# Reading a minibinder's interface with a GNAT acetyltransferase

The target, a GNAT family N-acetyltransferase from Streptomyces: MRALMVGTQESRLVVVRGDSASRKSGAEPGFAVVLAYADGHPVGYAYGNRIEHGDRYWQRTAPEPAEEYTRRPAVALKEIGVRDEWRGTGTARRMHDAFLAARDESYVTLMVNPAAGDGKVHQLYQSWGYQDLGQSQPSPASPTLIVMIRSAR

The starting 69-residue minibinder: MEPYFVKEDGKRKLLFGGPFIDFETGELKYRFLSAEVDDDNYIISPAKPIGDSEVPEDLLELFKDVKIL

Co-folded model of the target and the binder:
Amino acid sequence: MRALMVGTQESRLVVVRGDSASRKSGAEPGFAVVLAYADGHPVGYAYGNRIEHGDRYWQRTAPEPAEEYTRRPAVALKEIGVRDEWRGTGTARRMHDAFLAARDESYVTLMVNPAAGDGKVHQLYQSWGYQDLGQSQPSPASPTLIVMIRSAR
Amino acid sequence: MEPYFVKEDGKRKLLFGGPFIDFETGELKYRFLSAEVDDDNYIISPAKPIGDSEVPEDLLELFKDVKIL
Repeated sequence: MRALMVGTQESRLVVVRGDSASRKSGAEPGFAVVLAYADGHPVGYAYGNRIEHGDRYWQRTAPEPAEEYTRRPAVALKEIGVRDEWRGTGTARRMHDAFLAARDESYVTLMVNPAAGDGKVHQLYQSWGYQDLGQSQPSPASPTLIVMIRSAR
Repeated sequence: MEPYFVKEDGKRKLLFGGPFIDFETGELKYRFLSAEVDDDNYIISPAKPIGDSEVPEDLLELFKDVKIL
């Protein structure tokens, strides 16, 4: 019997992966998505995939990244987000850490719009240990993004 | 689990995604993707784009409300 009912504003996380169970998955290599729930409702998600040496991700990054970061596969965090009322609760950090768990890449990388949140999103990633690596404009329709990198541990 | 997952023809499918630029091709990818998952939460089919009418309202609201970091 439980001692009491927990009345905290906590999210529950579920991880879905695409690479280790199937050879014919249509998911990107090393794909994973983290889903966050609160009281049965969706409150956030994060996803990404592995990028290999020579990936166009690196080819489009300027200046050219040091070989240390690109000679072995890295994981790219493609999107991470939570509902506004879940900001500042630690949920996004828990999602980020869950995304990286049980992975063997040495580095995680992402792209951030420097204007997002009036620069606060870039600062958030810095507070998580990311450093600037360069810039990228993935397509003519996108803004120029800051490419950031961190040790996966 | 229900808001990110649907059952269709007895298959369990994950709904995920949002608008993004495909770094490999420079193309705008579709807002919502669907892929079949097994009971251990591994993706076992190609991800396919789906329209808003195929997305549960809770997830539509999530994707509109999420602050992309």

The site lies largely on the target's strands, where Val16, Val33, Leu35, Tyr37, Pro42 and Tyr45 offer hydrophobic surface. Charged Glu79 and Arg83 and exposed backbone at Arg17, Ile80 and Val82 add polar partners.

All structures are modeled, and the binding effects estimated from them await experimental testing. Each variant makes replacements in the best binder so far, the incumbent.

## The hydrophobic sheet

Problem: What does Tyr4Phe/Tyr30Lys/Leu62Phe do to the starting design?

Solution: Predicted affinity rises, and this variant becomes the incumbent. On the binder's helix, Phe62 keeps leucine's contacts and adds target Gly44 and Tyr45. Loop residue 4 loses its hydrogen bonds to the target backbone, while Lys30 makes no lasting contact. The broader ring at 62 may explain the gain.

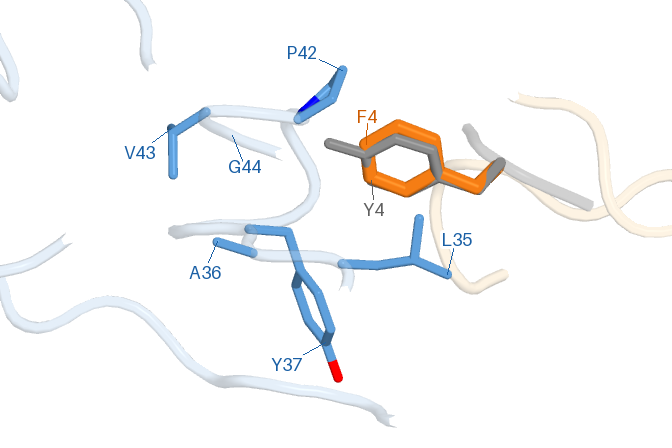
Tyr4Phe near target Leu35, Tyr37 and Pro42, with the old side chain gray, the new one orange and target residues blue. Dashes in these pictures mark polar contacts in a single prediction; the text goes by what most predictions agree on, which may be fewer bonds.

Problem: How does Tyr42Asn/Phe62Leu compare?

Solution: It is inferior by the score. Loop residue Asn42 only grazes target Arg17, where tyrosine lay against Arg17 and Asp19, and Leu62 gives up target Gly44. Either loss could matter.

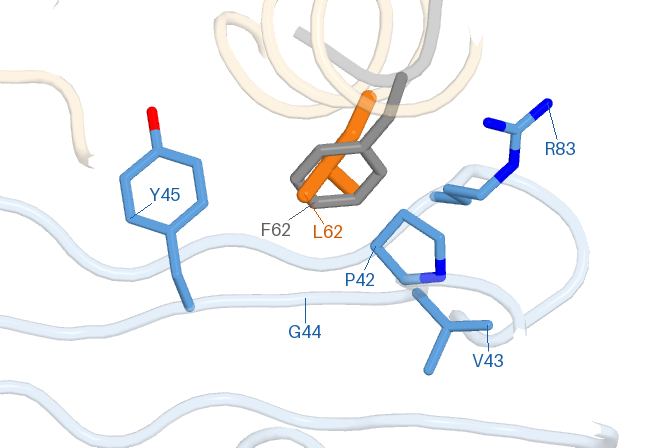
Phe62Leu beside target Pro42, Gly44 and Tyr45.

Problem: What about the pairing Leu14Phe/Tyr42Asn?

Solution: The calculation favors it, so both replacements stay. Strand residue Phe14 reaches beyond target Val16 to Val33, which binder Phe16 now also meets. Asn42 again makes little contact, suggesting that the benefit comes from covering more hydrophobic surface.

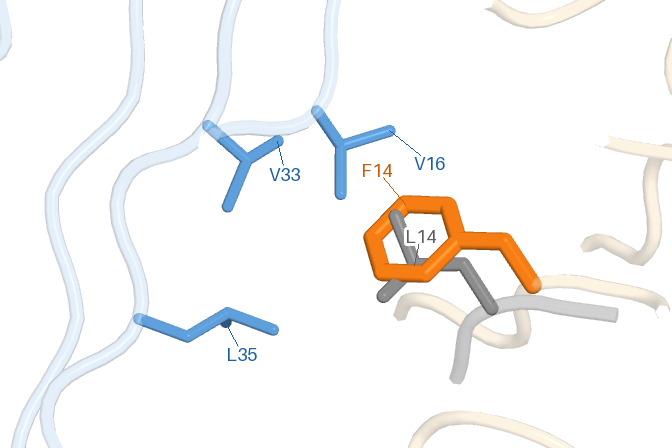
Leu14Phe with target Val16, Val33 and Leu35.

Problem: What follows from Glu2Arg/Pro3Val in the N-terminal loop?

Solution: Predicted affinity falls sharply. Charge reversal removes a salt bridge to target Arg12, valine loses proline's contact with target Pro42, and the binder shifts, its Phe4 leaving target Leu35.

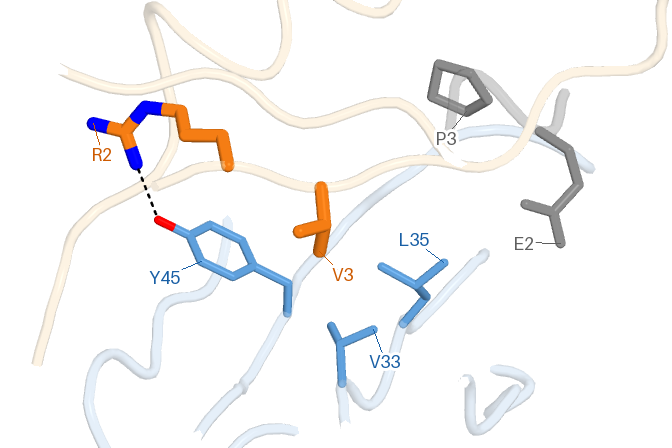
Glu2Arg/Pro3Val near target Leu35 and Tyr45, with the old binder overlaid on the new pose.

Problem: How does Met1Val/Ile44Val/Phe62Leu fare?

Solution: It is strongly disfavored by the calculation. Val1 gains target Val14 and Tyr37, and position 44 stays uninvolved. Leu62, however, trades target Gly44 and Tyr45 for Arg83, while binder Phe16 loses target Val33, Tyr45 and Tyr47. The lost aromatic packing plausibly outweighs the gains.

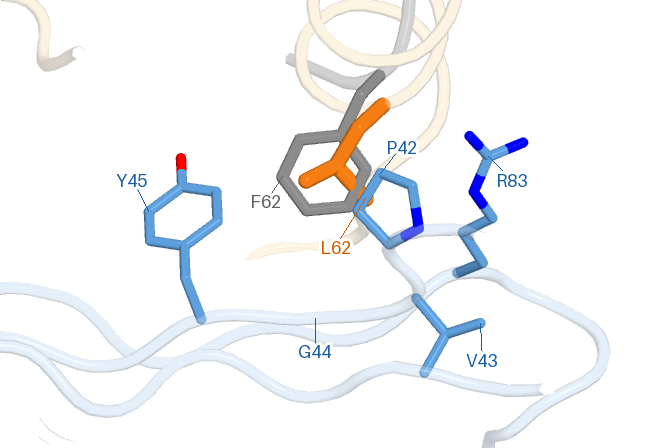
Phe62Leu among target Gly44, Tyr45 and Arg83.

## The polar residues and flanking loops

Problem: Where does Ala47Phe/Asp58Glu/Phe63Tyr/Ile68Val take the design?

Solution: It is predicted to stabilize the complex and becomes the incumbent. Loop residue Phe47 reaches target Phe31, and the longer Glu58 on the helix hydrogen-bonds to target His41, where neither predecessor held a contact. Tyr63 stays against target Tyr45, while Val68 moves from there to Glu79. No single replacement can claim the credit.

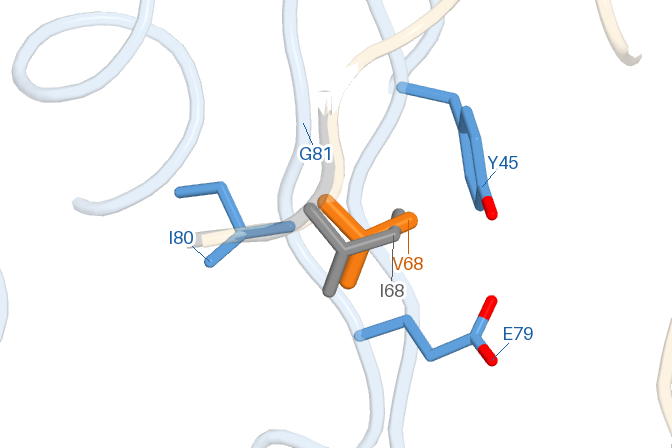
Ile68Val with target Tyr45 and Glu79.

Problem: What is the effect of Lys30Tyr/Gly51Asp?

Solution: Predicted affinity falls. In this incumbent, strand residue Lys30 forms a salt bridge with target Glu79, which neutral tyrosine cannot supply. Position 51 engages the target in neither form, making the lost charge pair the likelier cause.

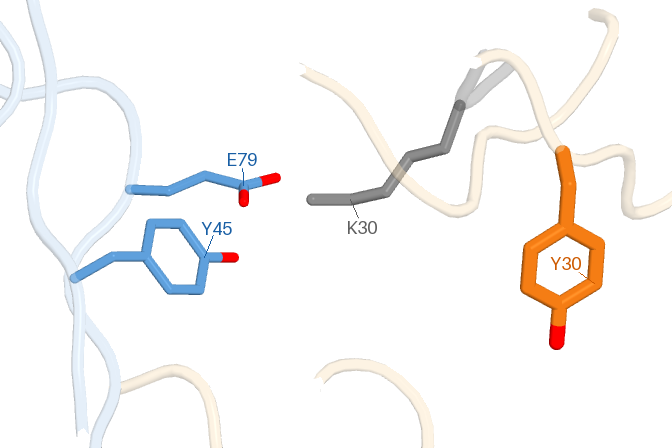
Lys30Tyr near target Tyr45 and Glu79.

Problem: How does the complex respond to Pro19Glu/Asn41Asp/Phe62Leu?

Solution: The variant is predicted to destabilize it greatly. Strand residue Pro19 rested on target Tyr47, whereas glutamate brings negative charge near target Glu79, probably repelling it. Leu62 loses target Gly44 and Tyr45, while Asp41 preserves the backbone bond to target Arg17.

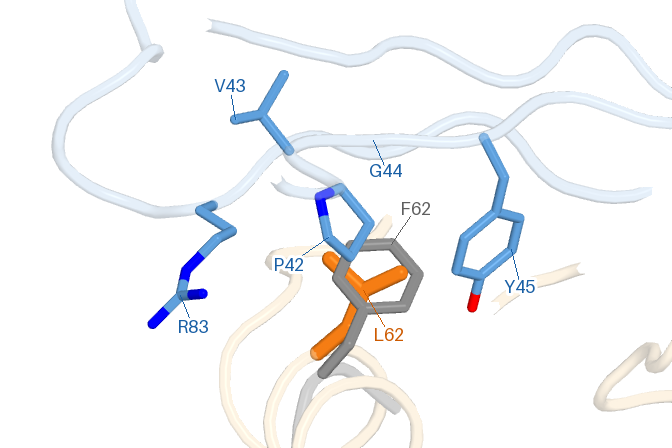
Phe62Leu alongside target Pro42, Val43 and Tyr45.

Problem: What happens with Glu2Asp/Gly17His/Phe20Tyr?

Solution: This variant is superior by the score and is carried forward. Asp2 hydrogen-bonds to target Tyr37, which glutamate only brushed, and strand residue Tyr20 gains contact with target Ser25. His17, like glycine, has no regular partner. The shorter acid may be better placed for bonding.

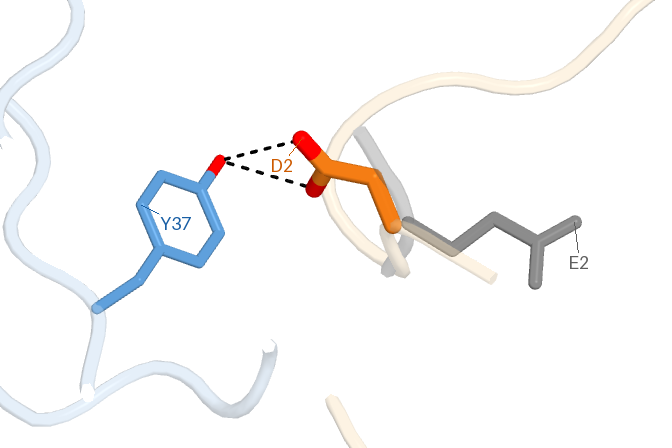
Glu2Asp beside target Tyr37.

Problem: What comes of Asn42Asp/Ile43Glu/Glu58Trp/Phe62Gly?

Solution: It is far inferior by the score, and its placement is too uncertain to assign contacts. The incumbent's Ile43 covers target Val16 and Phe31, its Glu58 bonds to target His41, and its Phe62 spans target Pro42 through Tyr45. Disturbing all these together probably removes too much support.

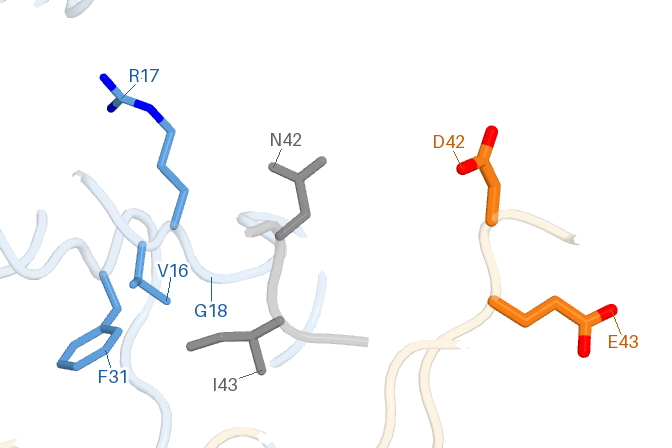
Asn42Asp/Ile43Glu overlaid on the earlier pose, near target Val16, Arg17 and Phe31.

Problem: How does Phe5Tyr/Tyr20Glu/Ile43Ala/Asp65Arg measure up?

Solution: The calculation disfavors it. Ala43 keeps the backbone bond to target Arg17 but loses isoleucine's packing. Tyr5 only skims target Val16 and Leu35, and Glu20 leaves target Ser25. Arg65 swaps a salt bridge with target Arg83 for one with Glu85, while sitting near Arg83's like charge.

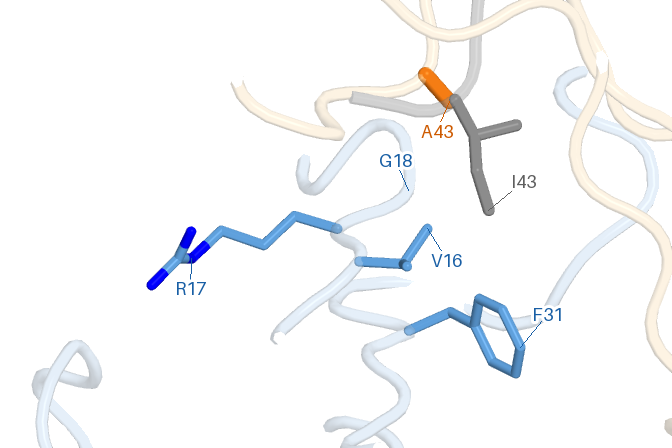
Ile43Ala with target Val16, Arg17 and Phe31.

## The aromatic contacts and the tail

Problem: What does Lys13Leu/Leu28Lys/Tyr63Phe bring?

Solution: Predicted affinity falls steeply. Strand residue Leu13 finds target Val33 and position 28 remains uninvolved, but the binder shifts, losing contacts from positions 2, 3 and 63 to target Tyr37, Pro42 and Tyr45, respectively. Phe63 reached target Tyr45 in earlier designs, so the missing hydroxyl alone is an unconvincing explanation.

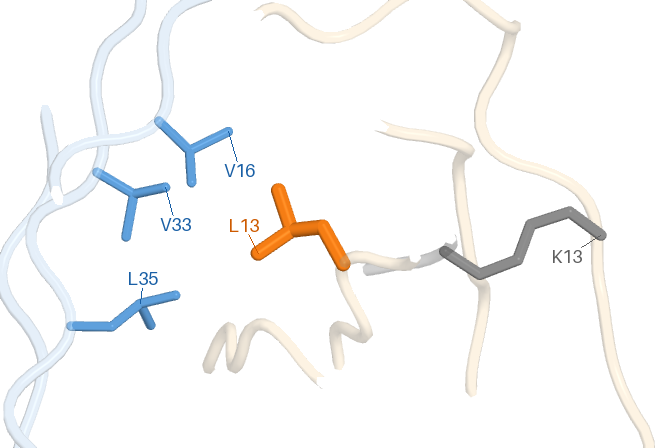
Lys13Leu near target Val16, Val33 and Leu35, with the old binder overlaid on the new pose.

Problem: Where does Phe4Tyr/Phe14Leu/Tyr20Phe land?

Solution: Predicted affinity is essentially unchanged, and the incumbent stays. Leu14 loses target Val33 and Leu35, and Phe20 loses target Ser25. Tyr4 adds hydrogen bonds to the backbone of target Ala36, Val43 and Gly44, which may offset those losses.

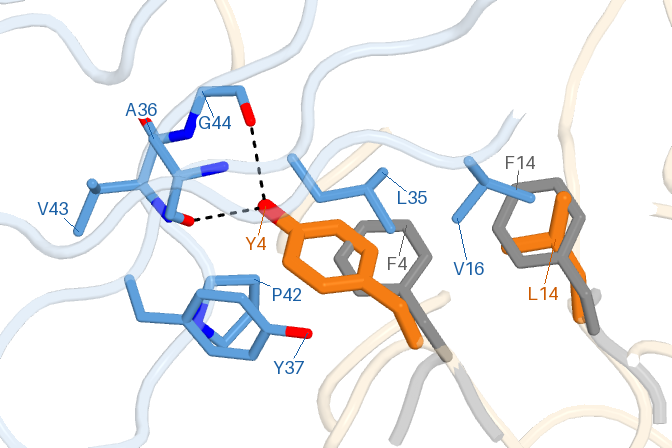
Phe4Tyr/Phe14Leu with target Val16, Leu35, Ala36 and Gly44.

Problem: What should we expect from Phe5Arg/Phe62Val/Leu69Gln?

Solution: It is heavily disfavored by the calculation. Strand residue Arg5 abandons target Val16 and Leu35, and Val62 retains only target Pro42. Terminal Gln69 still bonds to the backbone of target Ile80 but no longer nestles against it. Smaller or more polar side chains seem ill suited to these surfaces.

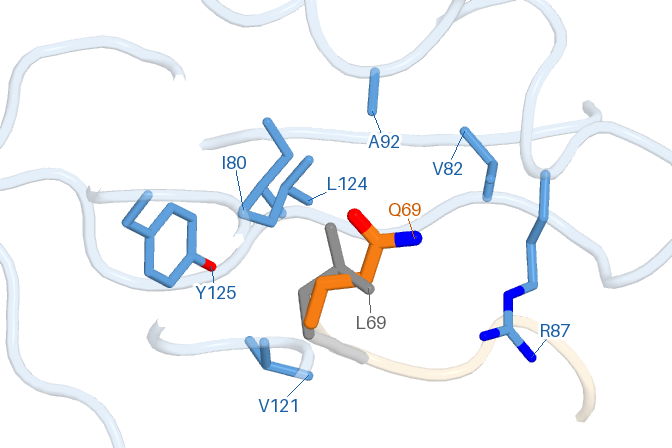
Leu69Gln among target Ile80, Leu124 and Tyr125.

Problem: How does Phe14Tyr/Phe62Tyr/Lys67His perform?

Solution: It is predicted to destabilize the complex. Tyr62 keeps the ring's contacts and adds a hydrogen bond to target Gly44, but Tyr14 loses target Leu35 and binder Glu58 loses target Pro42. His67 exchanges target Asp84 for Arg87. Burying hydroxyls may carry a cost, though the contacts leave the cause unsettled.

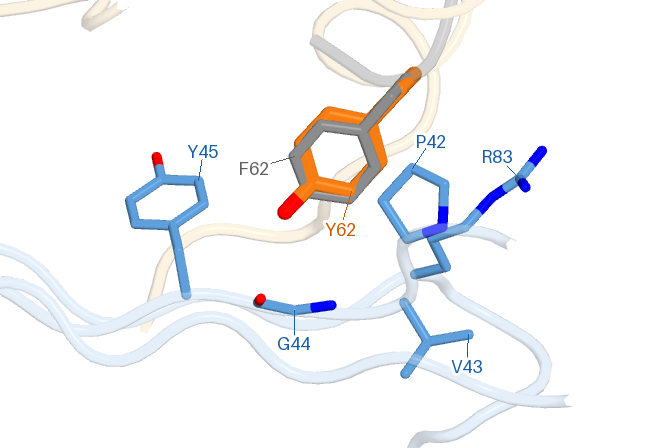
Phe62Tyr beside target Pro42, Gly44 and Tyr45.

Problem: What results from Phe14Trp/Pro46Tyr/Phe47Ala?

Solution: It is inferior by the score. Loop residue Tyr46 gains packing and hydrogen bonds along target Arg23 to Gly26, and Trp14 trades target Leu35 for Phe31. Meanwhile Ala47 and binder Phe16 both lose target Phe31. The new contacts apparently fail to compensate.

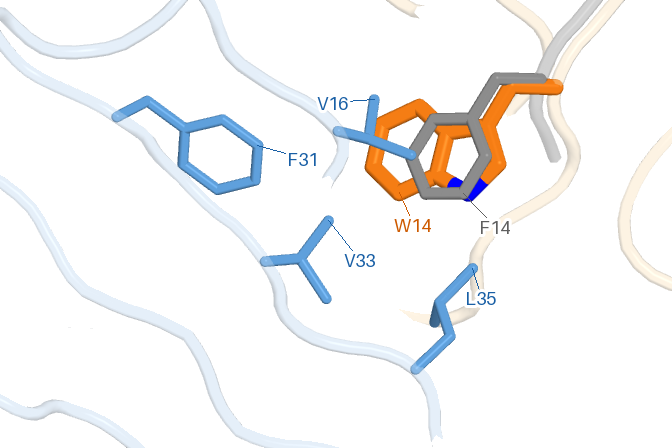
Phe14Trp with target Val16, Phe31, Val33 and Leu35.

## The whole interface

The best design is the incumbent established by Glu2Asp/Gly17His/Phe20Tyr, with predicted affinity far above the start: MDPFFVKEDGKRKFLFHGPYIDFETGELKKRFLSAEVDDDNNIISPFKPIGDSEVPEELLEFYKDVKVL

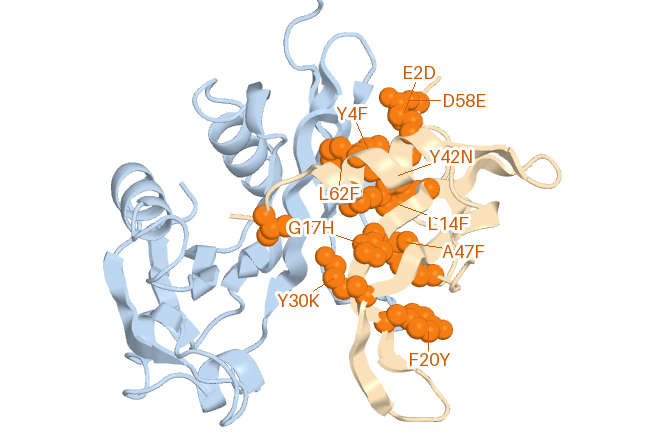
The final complex, with the target pale blue, the binder pale orange and side chains that differ from the start as orange spheres.

The predictions favor broad hydrophobic coverage, although grouped replacements make each position's role an inference. Binder Phe5, Phe14, Phe16, Ile43 and Phe47 cover the target's Val16, Phe31, Val33 and Leu35, while binder Phe62 spans target Pro42 through Tyr45. Position 4 appears to accept phenylalanine or tyrosine.

Around that core, they favor binder Lys30 opposite target Glu79, and acidic Asp2, Glu58 and Asp65 facing target Tyr37, His41 and Arg83. Binder positions 41, 43, 67 and 69 supply backbone hydrogen bonds, with hydrophobic side chains preferred at 43 and 69. The predictions argue against shrinking binder residues 43, 47 or 62, placing charge at 5 or 43, adding an acid near target Glu79, or disrupting the N-terminal acid and proline together.